# Designing a nanobody against a Levilactobacillus DUF2969 protein

The target is a DUF2969 domain-containing protein from Levilactobacillus.

Target sequence: MSKREKSVQVTIDEQKLPDGQKASILKIGSDTIGTVTPVEDRFEAQLNDGDVYRVKSVDEGVELLLRDYHLHRG

Starting nanobody, numbered sequentially along the chain: EVQLLESGGGEVQPGGSLRLSCAASGFTFSKYVMSWYRQAPGKQREWVSTIFRRGYTLYAESVKGRFTISRDNAKNTLYLQMSSLRAEDTAVYYCARLRLRGGFDLNQGGADVWGQGTLVTVKP

Backbone model:
Amino acid sequence: MSKREKSVQVTIDEQKLPDGQKASILKIGSDTIGTVTPVEDRFEAQLNDGDVYRVKSVDEGVELLLRDYHLHRG
Amino acid sequence: EVQLLESGGGEVQPGGSLRLSCAASGFTFSKYVMSWYRQAPGKQREWVSTIFRRGYTLYAESVKGRFTISRDNAKNTLYLQMSSLRAEDTAVYYCARLRLRGGFDLNQGGADVWGQGTLVTVKP
């Protein structure tokens, strides 16, 4: 029961990178599913072991990762 | 000034339908992720649905298949079409503007702007 509820429990954590910038860590429940990382004047969104996508904001990165994640899971 | 104003609430019989609207002003609506939340009397506020900037949608399991979130960016309006309504859907429904940052939790909130709410009552 609780695991089915966690499939829609979207959270975002921060992780400090070696260069001092901060990555956004996308989680569903307790599982990390991907990251949105600042690169130059934009961001790169990447699912675990997936392709990297360039986006203009954290919001756009999260949307892309969620859509791609759910597409490949189902 | 940033504002969200919900409308469309009211009384409805079980199995009925309602459409909620949320008029947004004071910000560029199309650039924000938007959500509906609801709070039943004496309960904690709970997440209902989210629509992202490019139209991807998420739904709480309790409303999936019965509720449809949508947005009209040209009219700065968020919608929630509710159908097959049940007693447990009785609540004040809130429109929310989200900011997806570190510490964000969809189910606990994460909104930086809330509307005043509109009451939906499902009665026999």
């Amino acid at each position: 029961m609780s695991k089915r509820e966690k499939s829609v429990q979207v959270t975002i954590d921060e992780q400090k990178l070696p260069d001092g910038q901060k990555a956004s860590i996308l989680k569903i429940g307790s599982d990390t599913i991907g990251t949105v990382t600042p690169v130059e004047d934009r961001f790169e969104a990447q699912l675990n072991d997936g392709d990297v996508y360039r986006v203009k904001s954290v919001d756009e990165g999260v949307e892309l990762l969620l859509r791609d994640y759910h597409l490949h899971r189902g | 000034e940033v504002q969200l104003l919900e409308s469309g609430g009211g009384e409805v019989q079980p199995g009925g339908s309602l459409r909620l609207s949320c008029a947004a002003s004071g910000f560029t609506f199309s650039k924000y992720v938007m959500s509906w939340y609801r709070q039943a009397p004496g309960k904690q506020r709970e997440w209902v649905s989210t629509i992202f900037r490019r139209g991807y949608t998420l739904y709480a399991e309790s409303v999936k298949g019965r509720f449809t979130i949508s947005r009209d960016n040209a009219k700065n309006t968020l919608y929630l079409q509710m159908s097959s309504l049940r007693a447990e859907d009785t609540a004040v429904y809130y429109c929310a503007r989200l900011r997806l940052r570190g510490g964000f939790d969809l189910n606990q909130g994460g909104a930086d702007v809330w509307g005043q709410g509109t009451l939906v009552t499902v009665k026999p």

All structures and outcomes here are computed predictions, with nothing measured at the bench.

## CDR2, CDR3 and the target's helices

What do Tyr56Ser in the binder's CDR2 and Leu100His in its CDR3 do together? Predicted affinity falls sharply from that of the starting design, which remains the incumbent, the best so far. There, Tyr56 lies against the target's helical Glu63, Leu66, Arg67 and His70, while Leu100 meets target Ile12, Asp59 and Val62. The variant has no reliable placement, perhaps because both replacements offer less nonpolar surface.

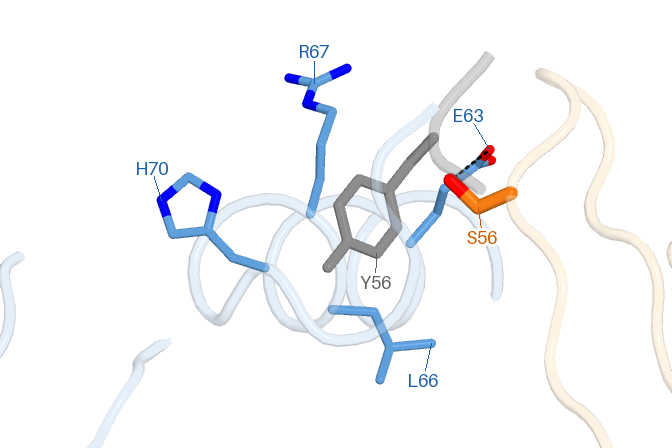
Tyr56Ser beside target Glu63, Leu66, Arg67 and His70, with the old side chain gray, the new one orange and target residues blue. In every panel, a dashed line is a polar contact in that particular model; the description keeps to bonds found in a majority of the models.

How does Leu58Tyr in CDR2 fare? It is far less likely to bind, by the model. Leu58 only grazes target Val10, Leu66 and His70, yet tyrosine leaves the complex unresolved, suggesting little room for a ring.

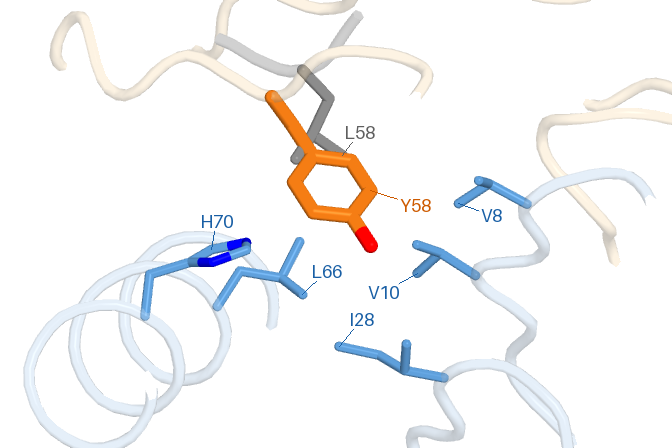
Leu58Tyr near target Val10, Leu66 and His70.

What if Arg54Asn in CDR2 joins Leu106Lys and Asn107Met in CDR3? The trio is expected to reduce affinity greatly. In the incumbent, Arg54 forms a salt bridge with target Glu60, Leu106 rests on Val10 in a target strand, and Asn107 skims target Val8 and Gln9. A charge beside valine may be costly, but the variant's geometry is uncertain and no mutation can be singled out.

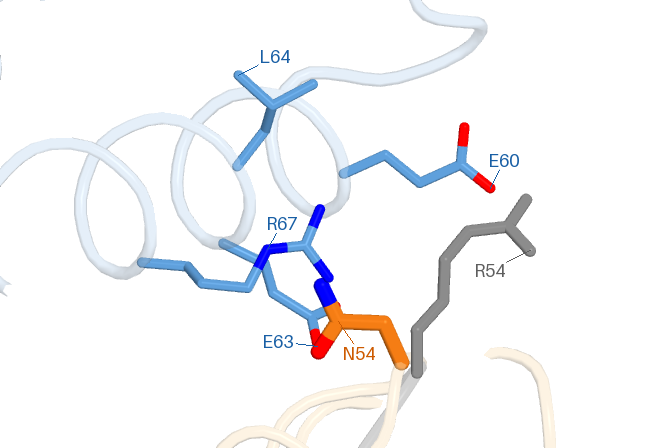
Arg54Asn overlaid on the incumbent's pose, near target Glu60 and Glu63.

How about Arg53Tyr and Tyr56Arg in CDR2, with Asn107Gln? This variant is predicted to bind far worse and cannot be placed with confidence. It gives up Arg53's salt bridge to target Glu60 and Tyr56's ring on the helix. Arg56 might also repel target Arg67.

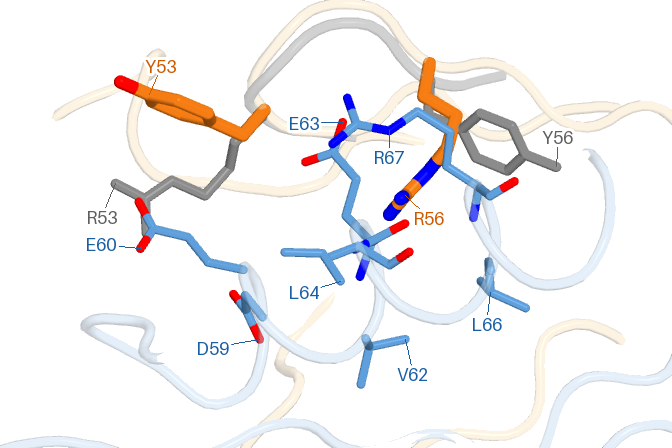
Tyr56Arg and Arg53Tyr overlaid on the incumbent's pose, near target Glu60, Glu63 and Arg67.

What follows from Phe52His and Gly55Arg, both in CDR2? Predicted affinity drops steeply. Phe52 ordinarily covers target Glu63 and Leu66, and Gly55's backbone hydrogen-bonds to that glutamate. A more polar ring or a long charged side chain could disturb this arrangement, though no dependable structure shows how.

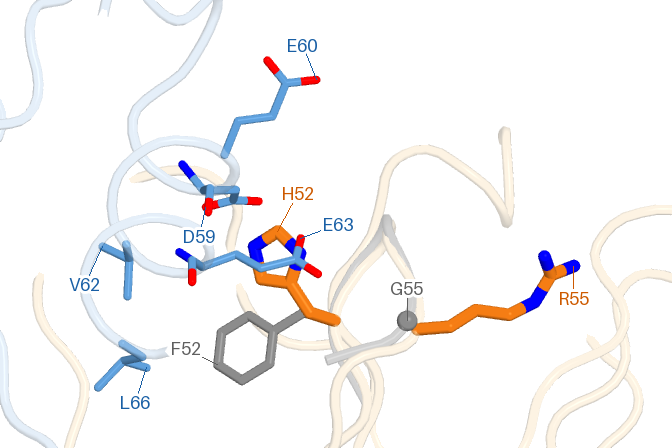
Phe52His and Gly55Arg overlaid on the incumbent's pose, near target Glu63 and Leu66.

Does Asn107Asp alone make a difference? By the model, binding becomes much less likely. Asn107's faint contact with target Val8 and Gln9 does not explain why the variant finds no clear position. Since aspartate is about the same size, its negative charge is a plausible cause.

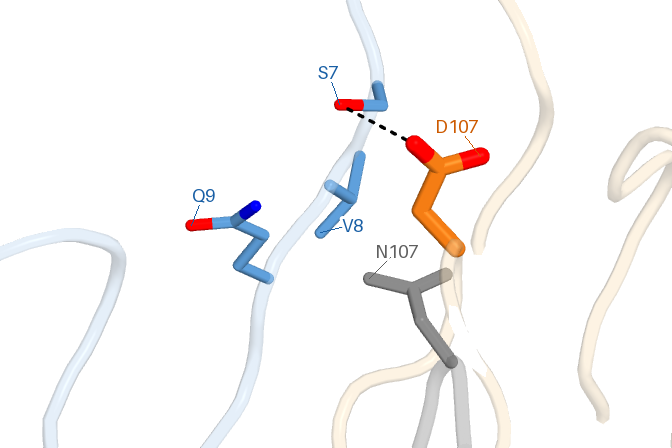
Asn107Asp beside target Ser7, Val8 and Gln9.

What comes of Gly55Leu in CDR2 with Leu100Met and Gly103Ser in CDR3? Predicted affinity is about unchanged, so the starting design stays. Leu55 keeps the backbone bond to target Glu63, so glycine is not essential there. Met100 and Ser103 lose their predecessors' contacts with target Ile12, and binder Asp105 leaves target Thr11. Gains may offset this: Ser103 bonds to the backbone of target Glu14, and binder Phe52, Arg53 and Arg54 reach target Val62, Asp59 and Arg67, respectively.

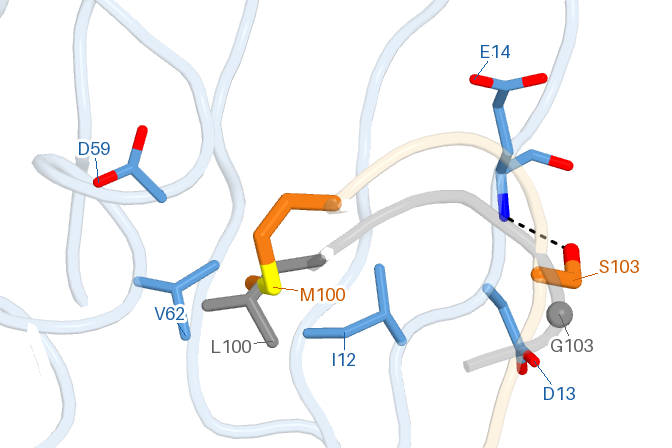
Leu100Met and Gly103Ser near target Ile12, Glu14, Asp59 and Val62.

## Around the target's Glu60 and Glu63

What does Arg53Ala do in CDR2? It is expected to enhance affinity, and this variant becomes the incumbent. Arginine has a salt bridge to target Glu60 and hydrogen bonds to target Ser57 and Glu63, whereas alanine merely brushes Glu63. The contacts do not explain the gain, although immobilizing a flexible arginine and stripping away its water can cost more than its bonds repay.

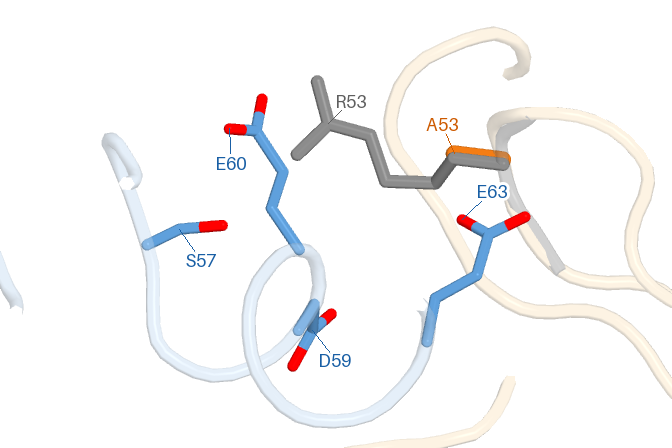
Arg53Ala near target Ser57, Asp59, Glu60 and Glu63.

Where do Ala53Asn and Asn107Tyr lead from here? The pair is predicted to bind much worse, with no trustworthy complex. In the incumbent, Asn107 now hydrogen-bonds to the backbone of target Val8. Tyrosine may be too bulky there, but Asn53 could share the blame.

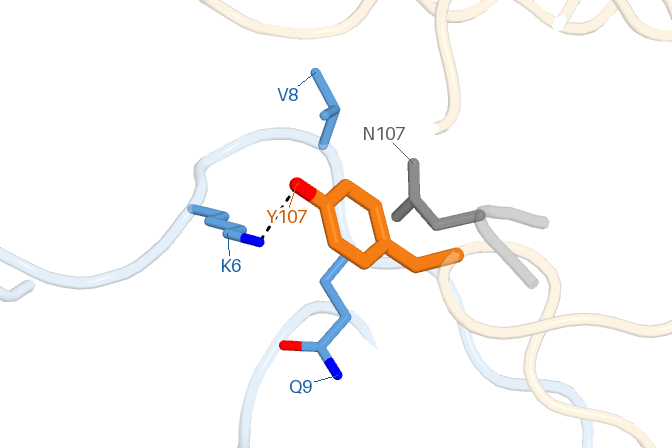
Asn107Tyr beside target Lys6, Val8 and Gln9.

What about Tyr56Leu on its own? Predicted affinity holds roughly steady, and the incumbent keeps tyrosine. Leucine retains the backbone bond to target Glu63 and the packing against Glu63 and Leu66, but loses target Arg67 and His70. Nonpolar bulk on the helix seems sufficient in this setting.

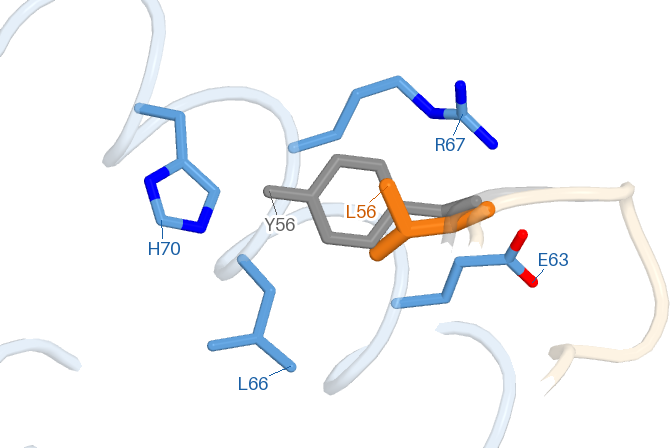
Tyr56Leu against target Glu63, Leu66, Arg67 and His70.

## Along the target's strand and helix face

How does CDR3 respond to Gly102Pro? Predicted affinity rises, and the mutation is carried forward. Glycine hardly reaches the target strand at Ile12, Asp13 and Glu14, while proline presses against the last two. Its ring adds contact surface and may also hold the loop in a suitable shape.

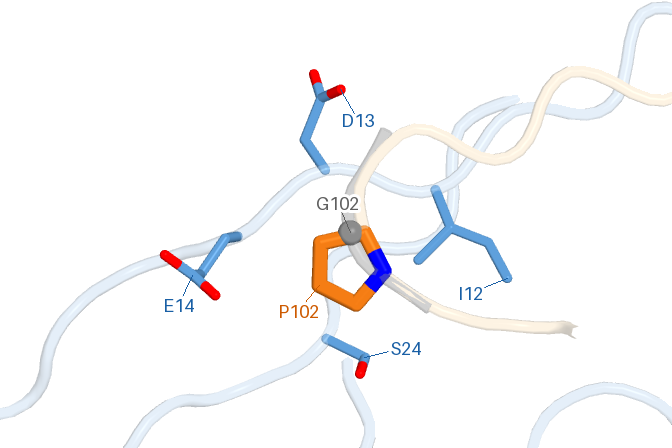
Gly102Pro beside target Ile12, Asp13, Glu14 and Ser24.

What happens when Arg54Leu is paired with Asn107Gln? The variant is more likely to bind, by the model, and takes over as incumbent. Leu54 trades the salt bridge with target Glu60 for packing against it, while still contacting Glu63, which gains a backbone bond from binder Ala53. Gln107 keeps the bond to target Val8 and adds contact with Gln9. Either mutation could be responsible, but notice that a glutamate's carbon stem can support a nonpolar partner.

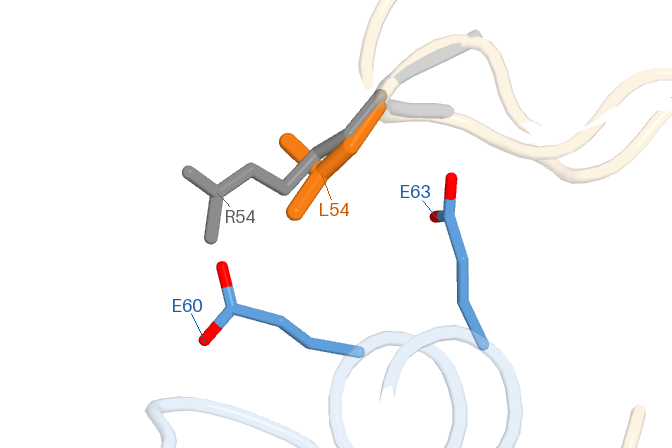
Arg54Leu beside target Glu60 and Glu63.

And Tyr56Leu combined with Asp105Asn and Ala111Gly in CDR3? These are expected to reduce affinity, so the incumbent stands. Leu56 lacks tyrosine's hydrogen bond to target His70, and the binder's framework residues Trp47 and Glu61 lose target Val8 and Arg4. New bonds from Asn105 to target Gln9 and from binder Gln107 to target Val10 apparently fail to compensate. Position 111 makes no lasting contact either way, and no single cause is isolated.

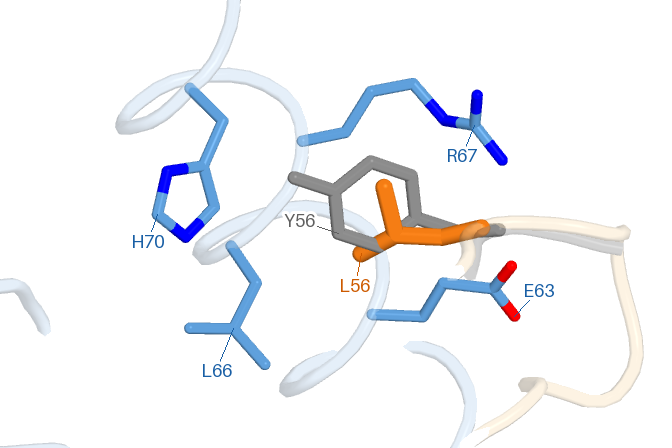
Tyr56Leu near target Glu63, Leu66, Arg67 and His70.

What if Ala111Gly comes instead with Val33Ala in CDR1 and Gln107Leu? This variant is predicted to bind better, and all three mutations are kept. Leu107 gives up the hydrogen bond to target Val8 but nestles against Val8 and Gln9, and binder Pro102 gains target Ile12. Ala33 loses valine's contact with target Asp59, while Gly111 stays off the interface. The added nonpolar packing is a reasonable explanation, though the credit cannot be divided.

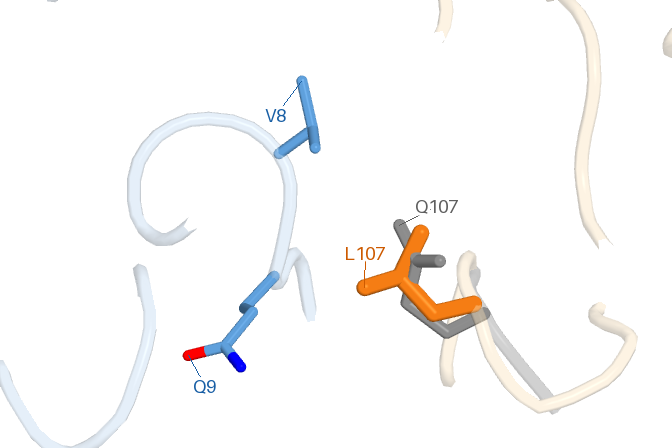
Gln107Leu beside target Val8 and Gln9.

How do Tyr56Asp in CDR2 and Phe104Leu in CDR3 compare? Predicted affinity falls. Leu104 preserves phenylalanine's backbone bond and packing with target Ile12, which points suspicion at position 56. Asp56 forms a salt bridge with target Arg67 but abandons Glu63, Leu66 and His70, and binder Gly55 loses its bond to Glu63. Extra contacts from binder Leu54 to target Leu64 and Arg67 seem not to make up the difference.

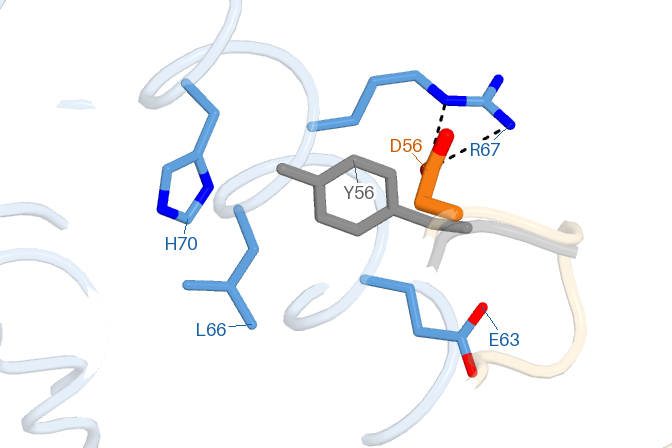
Tyr56Asp near target Glu63, Leu66, Arg67 and His70.

What is the effect of Ala53Lys with Asp105Ser? The variant is about as likely to bind, by the model, and the incumbent is retained. Lys53 makes a salt bridge to target Glu60, while Ser105 has only a glancing contact with target Thr11, where aspartate sits closely. The effects may cancel, or both may be small.

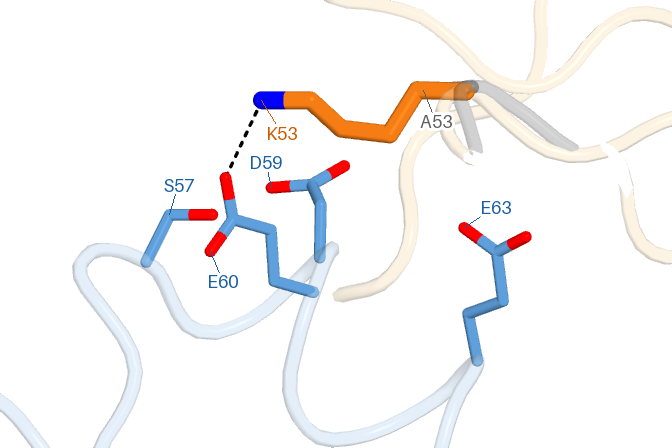
Ala53Lys near target Ser57, Asp59, Glu60 and Glu63.

## The whole interface

The best design overall carries Val33Ala, Arg53Ala, Arg54Leu, Gly102Pro, Asn107Leu and Ala111Gly. It is predicted to bind far better than the start, with a confidently modelled interface.

Final sequence: EVQLLESGGGEVQPGGSLRLSCAASGFTFSKYAMSWYRQAPGKQREWVSTIFALGYTLYAESVKGRFTISRDNAKNTLYLQMSSLRAEDTAVYYCARLRLRPGFDLLQGGGDVWGQGTLVTVKP

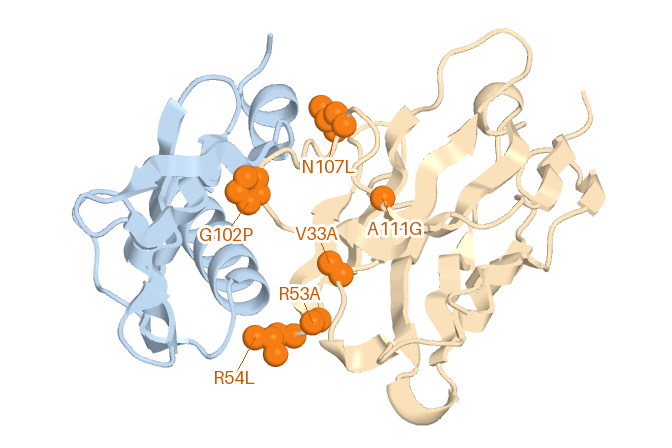
The final complex, with the target pale blue, the binder pale orange and side chains that differ from the start as orange spheres.

The predictions favor a binder that holds two surfaces. On the target helix, the backbone of binder residues 53 to 56 bonds to Glu63, while Phe52 and Tyr56 cover target Leu66. Position 56 suits a large, mostly nonpolar side chain, with tyrosine the safest choice. Alanine suffices at 53 and leucine fits at 54, despite the acidic surface opposite.

Along the target strand, binder residues 103, 104 and 106 pair their backbones with Ile12 and Val10. The favored side chains here are proline at 102 and nonpolar ones at 104, 106 and 107. Binder Leu100 and Arg101 add support at target Asp59, as do framework Trp47 and Glu61 at target Val8 and Arg4.

The predictions argue against tyrosine at binder position 58 and aspartate at 107 and, less certainly because other mutations accompany them, against small polar or charged residues at 56. Overall, they favor close packing and preserved backbone bonds over extra salt bridges.